The surface that the nanobody covered was largely helical, with methionines, leucines and phenylalanines lying among polar and charged side chains, and it extended into loops near the end of the chain. It belonged to a YbaB/EbfC family nucleoid-associated protein from a Saprospiraceae bacterium.

Target sequence: MIDQLFGNLEEQQKQMKENLRKIPVTVQSADGAISIEMNAAREIRNVSISESALEENGVEYVEDILVTLLNEAMDKVQIEESNAMQTQMQQLLPGGLGGLSSLFK

Starting nanobody: EVQLVESGGGLVQAGGSLRLSCVASGIPYGLFLMAWYRQPPGNERDWVATILNDETAYADSVKGRFTVSRDNAKNTLYLQMNSLEPEDTATYYCWDIWRNIWGQGTLVTVSS

Co-folded model of the target and the binder:
Amino acid sequence: MIDQLFGNLEEQQKQMKENLRKIPVTVQSADGAISIEMNAAREIRNVSISESALEENGVEYVEDILVTLLNEAMDKVQIEESNAMQTQMQQLLPGGLGGLSSLFK
Amino acid sequence: EVQLVESGGGLVQAGGSLRLSCVASGIPYGLFLMAWYRQPPGNERDWVATILNDETAYADSVKGRFTVSRDNAKNTLYLQMNSLEPEDTATYYCWDIWRNIWGQGTLVTVSS
């Protein structure tokens, strides 16, 4: 049944992950002194903390900002995952559920 | 790991309403292609409703009475069941079709 819906489900899941890897997700503090770079496949590429942010504000401030940025990044990733899935479903099922009606009795 | 847990079942009188929930955990991409099935006592599982993004489809026996919806912020699939009849008595299952994962079911009993 699943293969009838999508052909090769495993290949479609691999394609989804590859598409997500191409989508950058960058979050930064308001002044840009602290930043996280990753992709929508949840792969973190870089974390950057300026020396001035640490010296002027201390470790606890930097830690608090990182928590905020990580949560923001996860929210952005979820949005990009949803958008990518909608796009892939539109490509696989251009007629939507109408293309699947024979599989649901 | 991805898990689906249904809830909201119970005993209700004919003509009443229930709202079932199916909460997904461990879902990285949200709920996109989902279905509700039901298994009446002593019978096979029957299709109830399917949702793909915002498009919905329903079995003829439930059209106009049941509404499927989802809230991806909560990773939750819903089934609003109105004007319940005794023949709606069944264990209701949610199915994530894309991931091929079933929930454990929630029992709905409609008394006459």
């Amino acid at each position: 049944m699943i293969d009838q819906l999508f052909g090769n489900l495993e290949e479609q899941q691999k394609q989804m992950k590859e598409n997500l890897r191409k989508i950058p997700v960058t979050v930064q503090s308001a002044d840009g002194a602290i930043s996280i770079e990753m992709n929508a496949a949840r792969e973190i590429r870089n974390v950057s903390i300026s020396e001035s942010a640490l010296e002027e504000n201390g470790v606890e401030y930097v830690e608090d900002i990182l928590v905020t940025l990580l949560n923001e990044a996860m929210d952005k990733v979820q949005i990009e995952e949803s958008n990518a899935m909608q796009t892939q479903m539109q490509q696989l099922l251009p007629g939507g559920l109408g293309g699947l009606s024979s599989l649901f009795k | 790991e991805v898990q689906l847990v249904e809830s909201g079942g119970g005993l209700v009188q004919a003509g009443g309403s229930l709202r079932l929930s199916c909460v997904a955990s461990g879902i990285p991409y949200g709920l996109f292609l989902m279905a509700w099935y039901r298994q009446p006592p002593g019978n096979e599982r029957d299709w109830v409703a399917t949702i793909l993004n915002d498009e919905t489809a329903y079995a003829d026996s439930v059209k106009g009475r049941f509404t499927v919806s989802r809230d991806n912020a909560k990773n939750t699939l819903y089934l609003q069941m109105n004007s319940l009849e005794p023949e709606d008595t069944a264990t209701y299952y949610c199915w994530d079709i894309w991931r091929n994962i079933w929930g454990q079911g929630t029992l709905v009993t409609v008394s006459s």

Every structure and outcome here came from computation, and none was confirmed by experiment. Residues were numbered sequentially along each chain, without an antibody numbering scheme. Each mutant was made from the working design, the best binder so far, which at first was the starting nanobody.

The first mutant paired Y29F in CDR1 with A57V in CDR2. Binder Y29 had rested against target M16, L20 and E81, while A57 had only grazed target L97. Predicted affinity stayed about the same. F29 kept L20 and E81 but lost M16, and V57 settled against L97, so a small loss and a small gain may have cancelled.

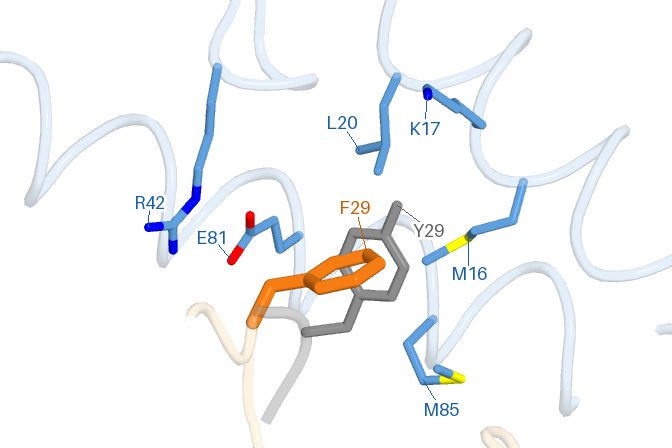
Y29F is shown near target M16, L20 and E81, with the old side chain gray, the new one orange and target residues blue. Each close-up shows one of several predicted models, with close polar atoms joined by dashes; only those that persist from model to model count as bonds in the text.

E55L replaced a CDR2 glutamate that had touched target G96 and L97 and hydrogen-bonded to the L97 backbone. It was expected neither to help nor to hurt. The leucine lost the bond and only brushed target L97 and L100, but binder A57 gained contact with target L100 and S101, perhaps in compensation.

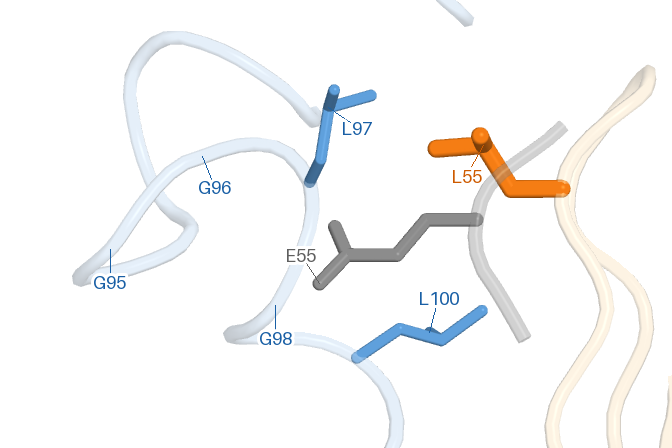
E55L is shown with target G96, L97 and L100.

P28D changed a CDR1 proline that had scarcely reached target R42 and E81. This mutant was predicted to bind much more tightly and became the working design. D28 formed a salt bridge with target K17, while the backbone of binder G30 gained a hydrogen bond to target E81. The charge pair probably helped seat the loop across both parts of the target.

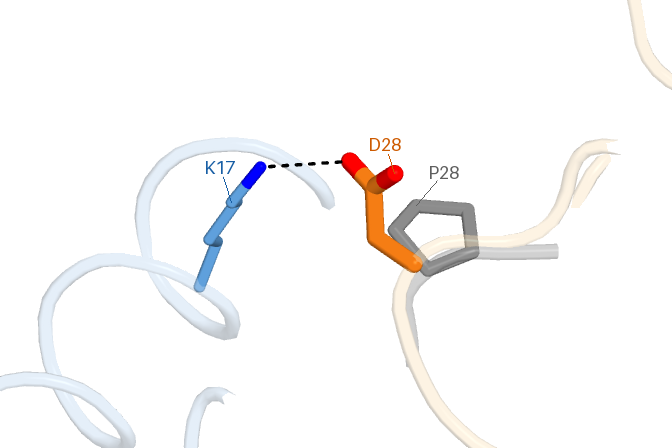
P28D is shown with target K17, the old binder laid onto the new pose.

Y29Q and N53L came together. Binder Y29 had lain on target M16, L20 and E81, and N53 in CDR2 had skimmed target S82, M85 and Q86. Predicted affinity hardly moved. Q29 retained only L20, whereas L53 pressed against all three of its neighbors, so better packing at 53 may have offset poorer packing at 29.

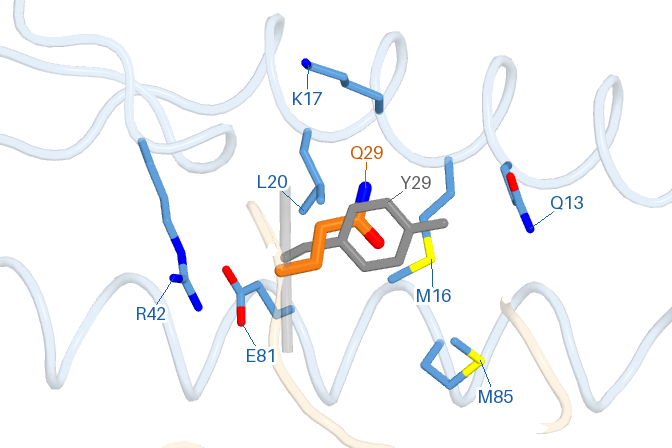
Y29Q is shown among target M16, L20 and E81.

A57E put a charge where the binder's alanine had lightly touched target L97. The mutant was predicted to bind about as tightly as the working design. E57 lay against L97 but formed no salt bridge, and extra contact with that leucine seemed worth little.

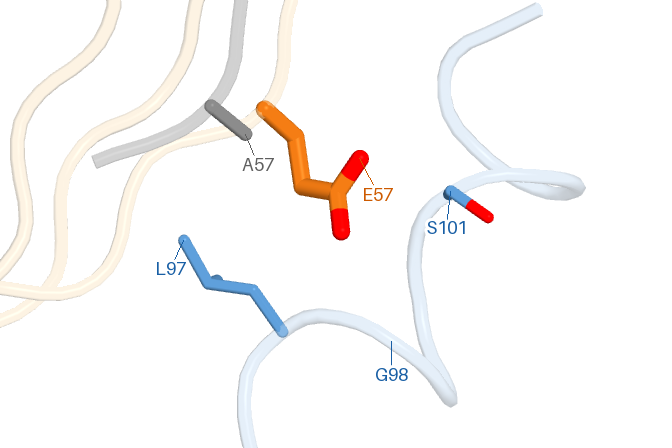
A57E is shown beside target L97, G98 and S101.

Y29A removed the ring that had covered target M16, L20 and E81. Predicted affinity fell sharply. The alanine made only glancing contacts, and both the salt bridge from binder D28 and the backbone bond from binder G30 disappeared. A larger side chain at 29 probably supported the placement of the surrounding loop.

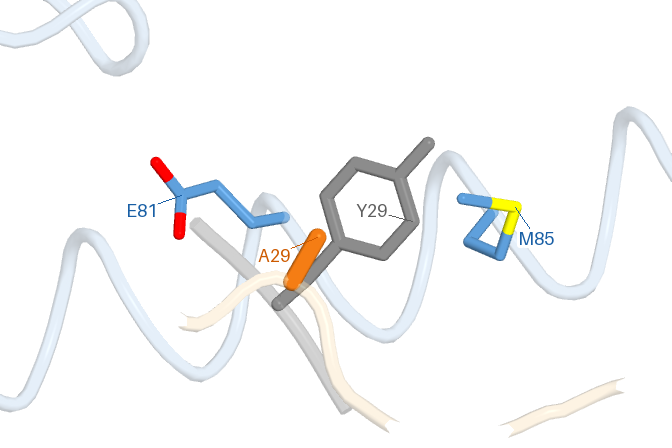
Y29A is shown with target E81 and M85, the old binder laid onto the new pose.

The next mutant combined G30S and L33P in CDR1. G30 had bonded through its backbone to target E81, and L33 had touched target F6 and L100. The pair was expected to hurt badly. The complex could not be modelled with confidence, leaving the new contacts unknown. Losing a flexible glycine or adding a rigid proline could each have distorted the loop, and this mutant could not separate them.

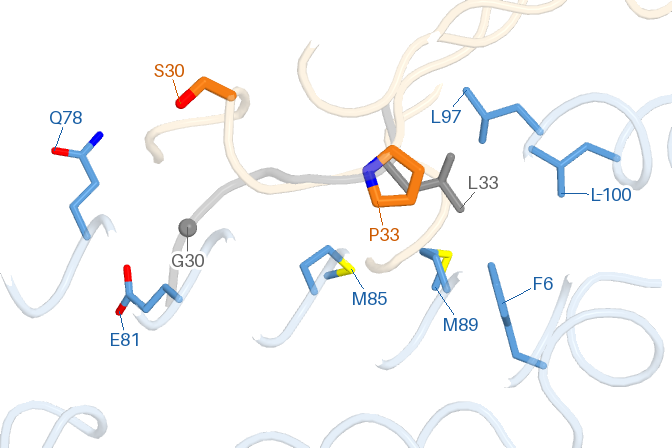
L33P and G30S are shown with target F6, E81, M85 and L100.

L52Y enlarged a CDR2 leucine that had sat against target M89 and L97. The mutant was predicted to bind more weakly. Y52 kept both partners and added target G96, so the contacts did not explain the loss.

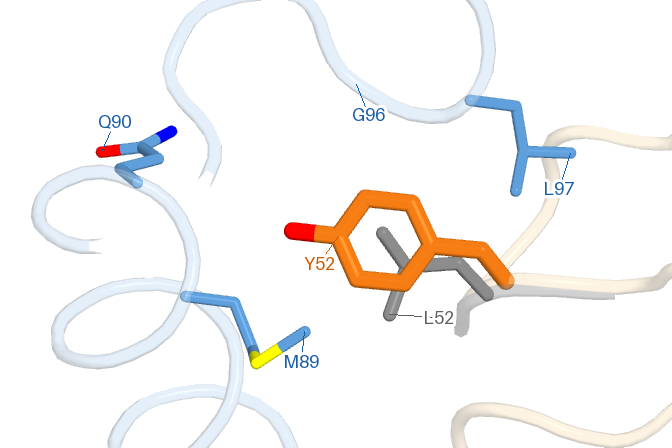
L52Y is shown near target M89, G96 and L97.

F32Y added a hydroxyl to a CDR1 ring that had lain along target E81, S82 and M85. Predicted affinity rose, and the replacement joined P28D in the working design. Y32 preserved that packing and hydrogen-bonded to E81, while binder N53 gained a bond to the backbone of target S82. Tyrosine likely suited the site because it offered the carboxylate a donor without giving up the ring.

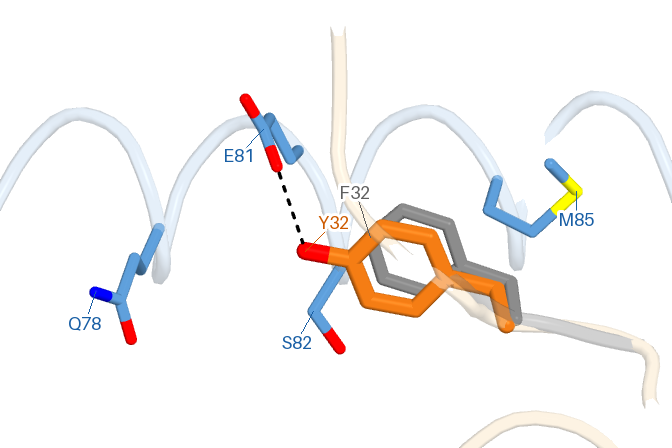
F32Y is shown with target Q78, E81, S82 and M85.

D28P restored proline in place of the aspartate that had paired with target K17. The reversion was predicted to bind far more weakly. P28 made a backbone hydrogen bond to target R42, but the salt bridge was gone, binder Y29 left target M16 and L20, and binder G30 lost its bond. This supported the idea that the aspartate anchored its neighbors.

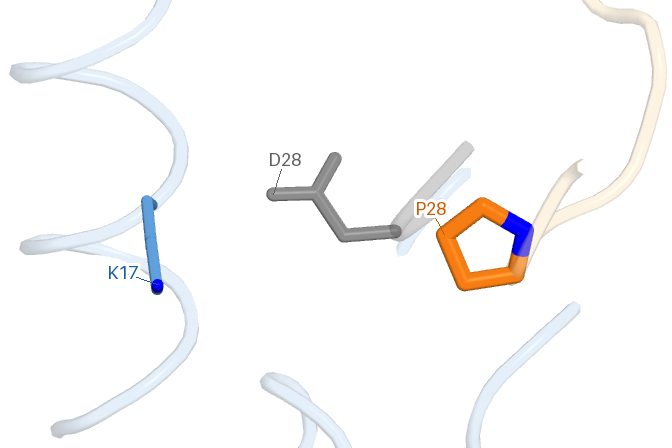
D28P is shown beside target K17.

L33Y was made along with A57T. Binder L33 had contacted target F6 and L100, and A57 had just reached target L97 and F104. Little change in affinity was predicted. Y33 turned to target M85, M89 and L97 and bonded to the backbone of target Q86, while T57 found no steady partner. Binder L52 lost M89 and L97, suggesting that the tyrosine largely took over surface already covered.

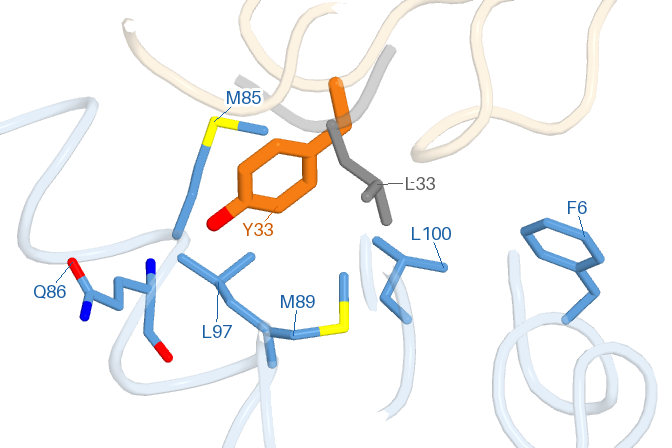
L33Y is shown among target F6, M85, Q86, M89 and L97.

Another mutant joined Y29F to N53I. Binder Y29 had rested on target M16, L20 and E81, and N53 had touched target M85 and bonded to the backbone of target S82. Together they were expected to help, and both entered the working design. F29 kept the tyrosine's partners and added M85, while I53 gave up the bond and lay against target M85 and Q86. Binder L33 also reached M85, so fuller nonpolar burial of that methionine was a plausible cause. Neither replacement was tried alone, so neither could be given the credit.

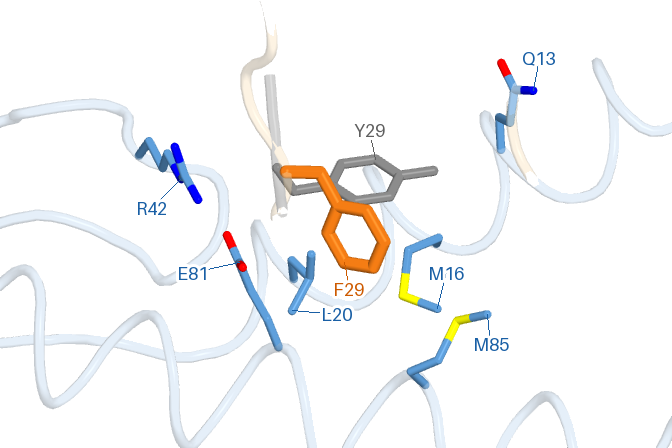
Y29F is shown with target M16, L20, E81 and M85.

Y32L replaced the tyrosine that had packed along target E81, S82 and M85 and by now bonded to both E81 and the backbone of target Q78. Predicted affinity fell steeply. L32 touched target M85 and M89 but made neither hydrogen bond. Nonpolar contact alone was apparently a poor substitute at this partly polar site.

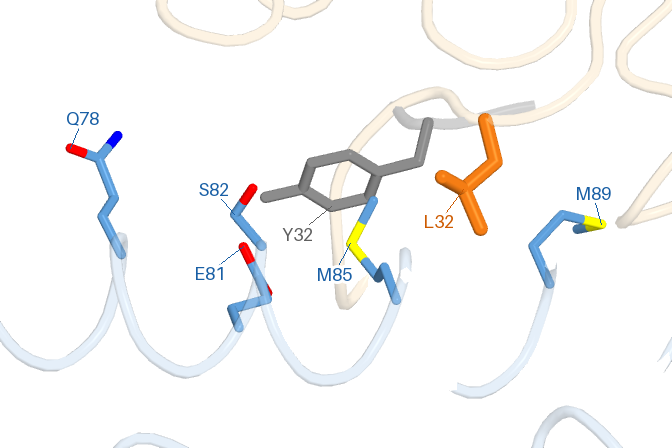
Y32L is shown near target Q78, E81, M85 and M89.

G30S, now alone, added a side chain to the glycine whose backbone had bonded to target E81. The mutant was predicted to bind much more weakly. S30 hydrogen-bonded to target R42 and E81, yet binder L33 lost target M85 and binder W98 lost target M16. The loop may have needed glycine's small size or backbone freedom more than new bonds.

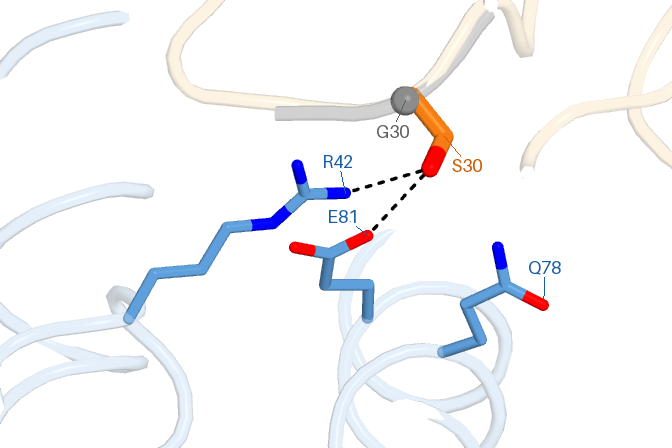
G30S is shown with target R42, Q78 and E81.

Y32F removed only the hydroxyl that had linked the binder to target Q78 and E81. It was expected to hurt greatly. The ring still lay on target E81, S82 and M85, but both bonds vanished and some packing elsewhere shifted. Taken with Y32L and F32Y, this pointed to the hydroxyl as tyrosine's main advantage.

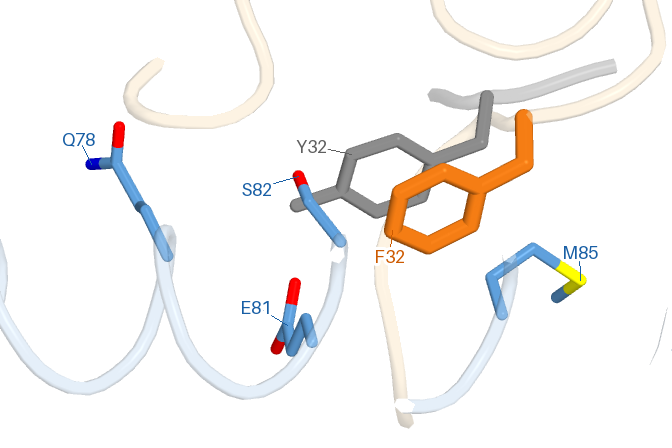
Y32F is shown beside target Q78, E81, S82 and M85.

R99S shortened a CDR3 arginine that had made only faint contact with target Q13. Predicted affinity fell a long way. S99 touched Q13 just as faintly, but binder D28 lost its salt bridge, and binder G30 and Y32 lost their bonds to target E81. The local contacts did not explain this, though the arginine may have steadied the binding pose indirectly.

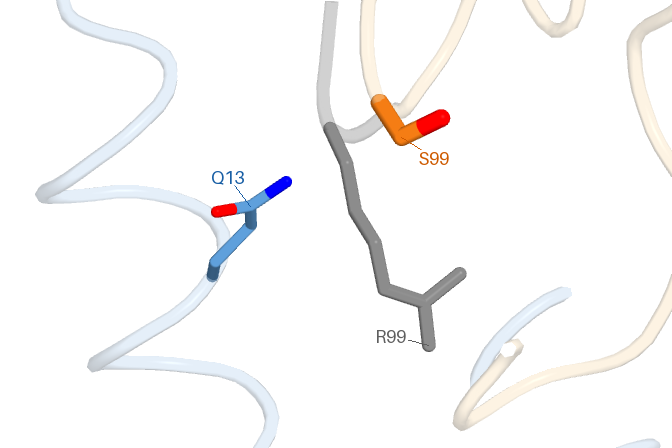
R99S is shown with target Q13.

The best design overall carried P28D, Y29F, F32Y and N53I. Its interface was modelled with confidence, and it was predicted to bind far more tightly than the starting nanobody.

Final nanobody: EVQLVESGGGLVQAGGSLRLSCVASGIDFGLYLMAWYRQPPGNERDWVATILIDETAYADSVKGRFTVSRDNAKNTLYLQMNSLEPEDTATYYCWDIWRNIWGQGTLVTVSS

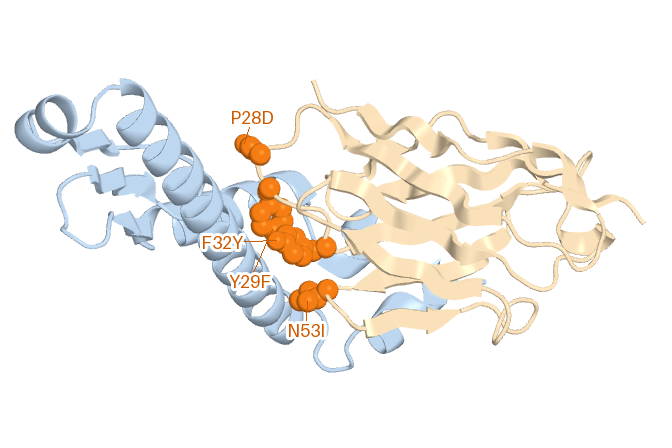
The whole final complex is shown with the target pale blue, the binder pale orange and the side chains that differ from the start as orange spheres.

For this target, the predictions favored a CDR1 held by specific polar links. That meant aspartate at 28 to pair with target K17, glycine at 30 with its backbone bonded to target E81, and tyrosine at 32 to bond with target E81 and Q78. They also favored an aromatic ring at 29 over target M16 and L20, best as phenylalanine together with isoleucine at 53, both touching target M85. Binder L33, W47, T50, L52 and W98 covered much of the remaining nonpolar surface, although W47, T50 and W98 were never varied. Binder positions 55 and 57 tolerated the replacements tried without gain.

The predictions disfavored proline at 28, alanine at 29, serine at 30, loss of the hydroxyl at 32 and tyrosine at 52. They also favored keeping arginine at 99, even though it hardly touched the target.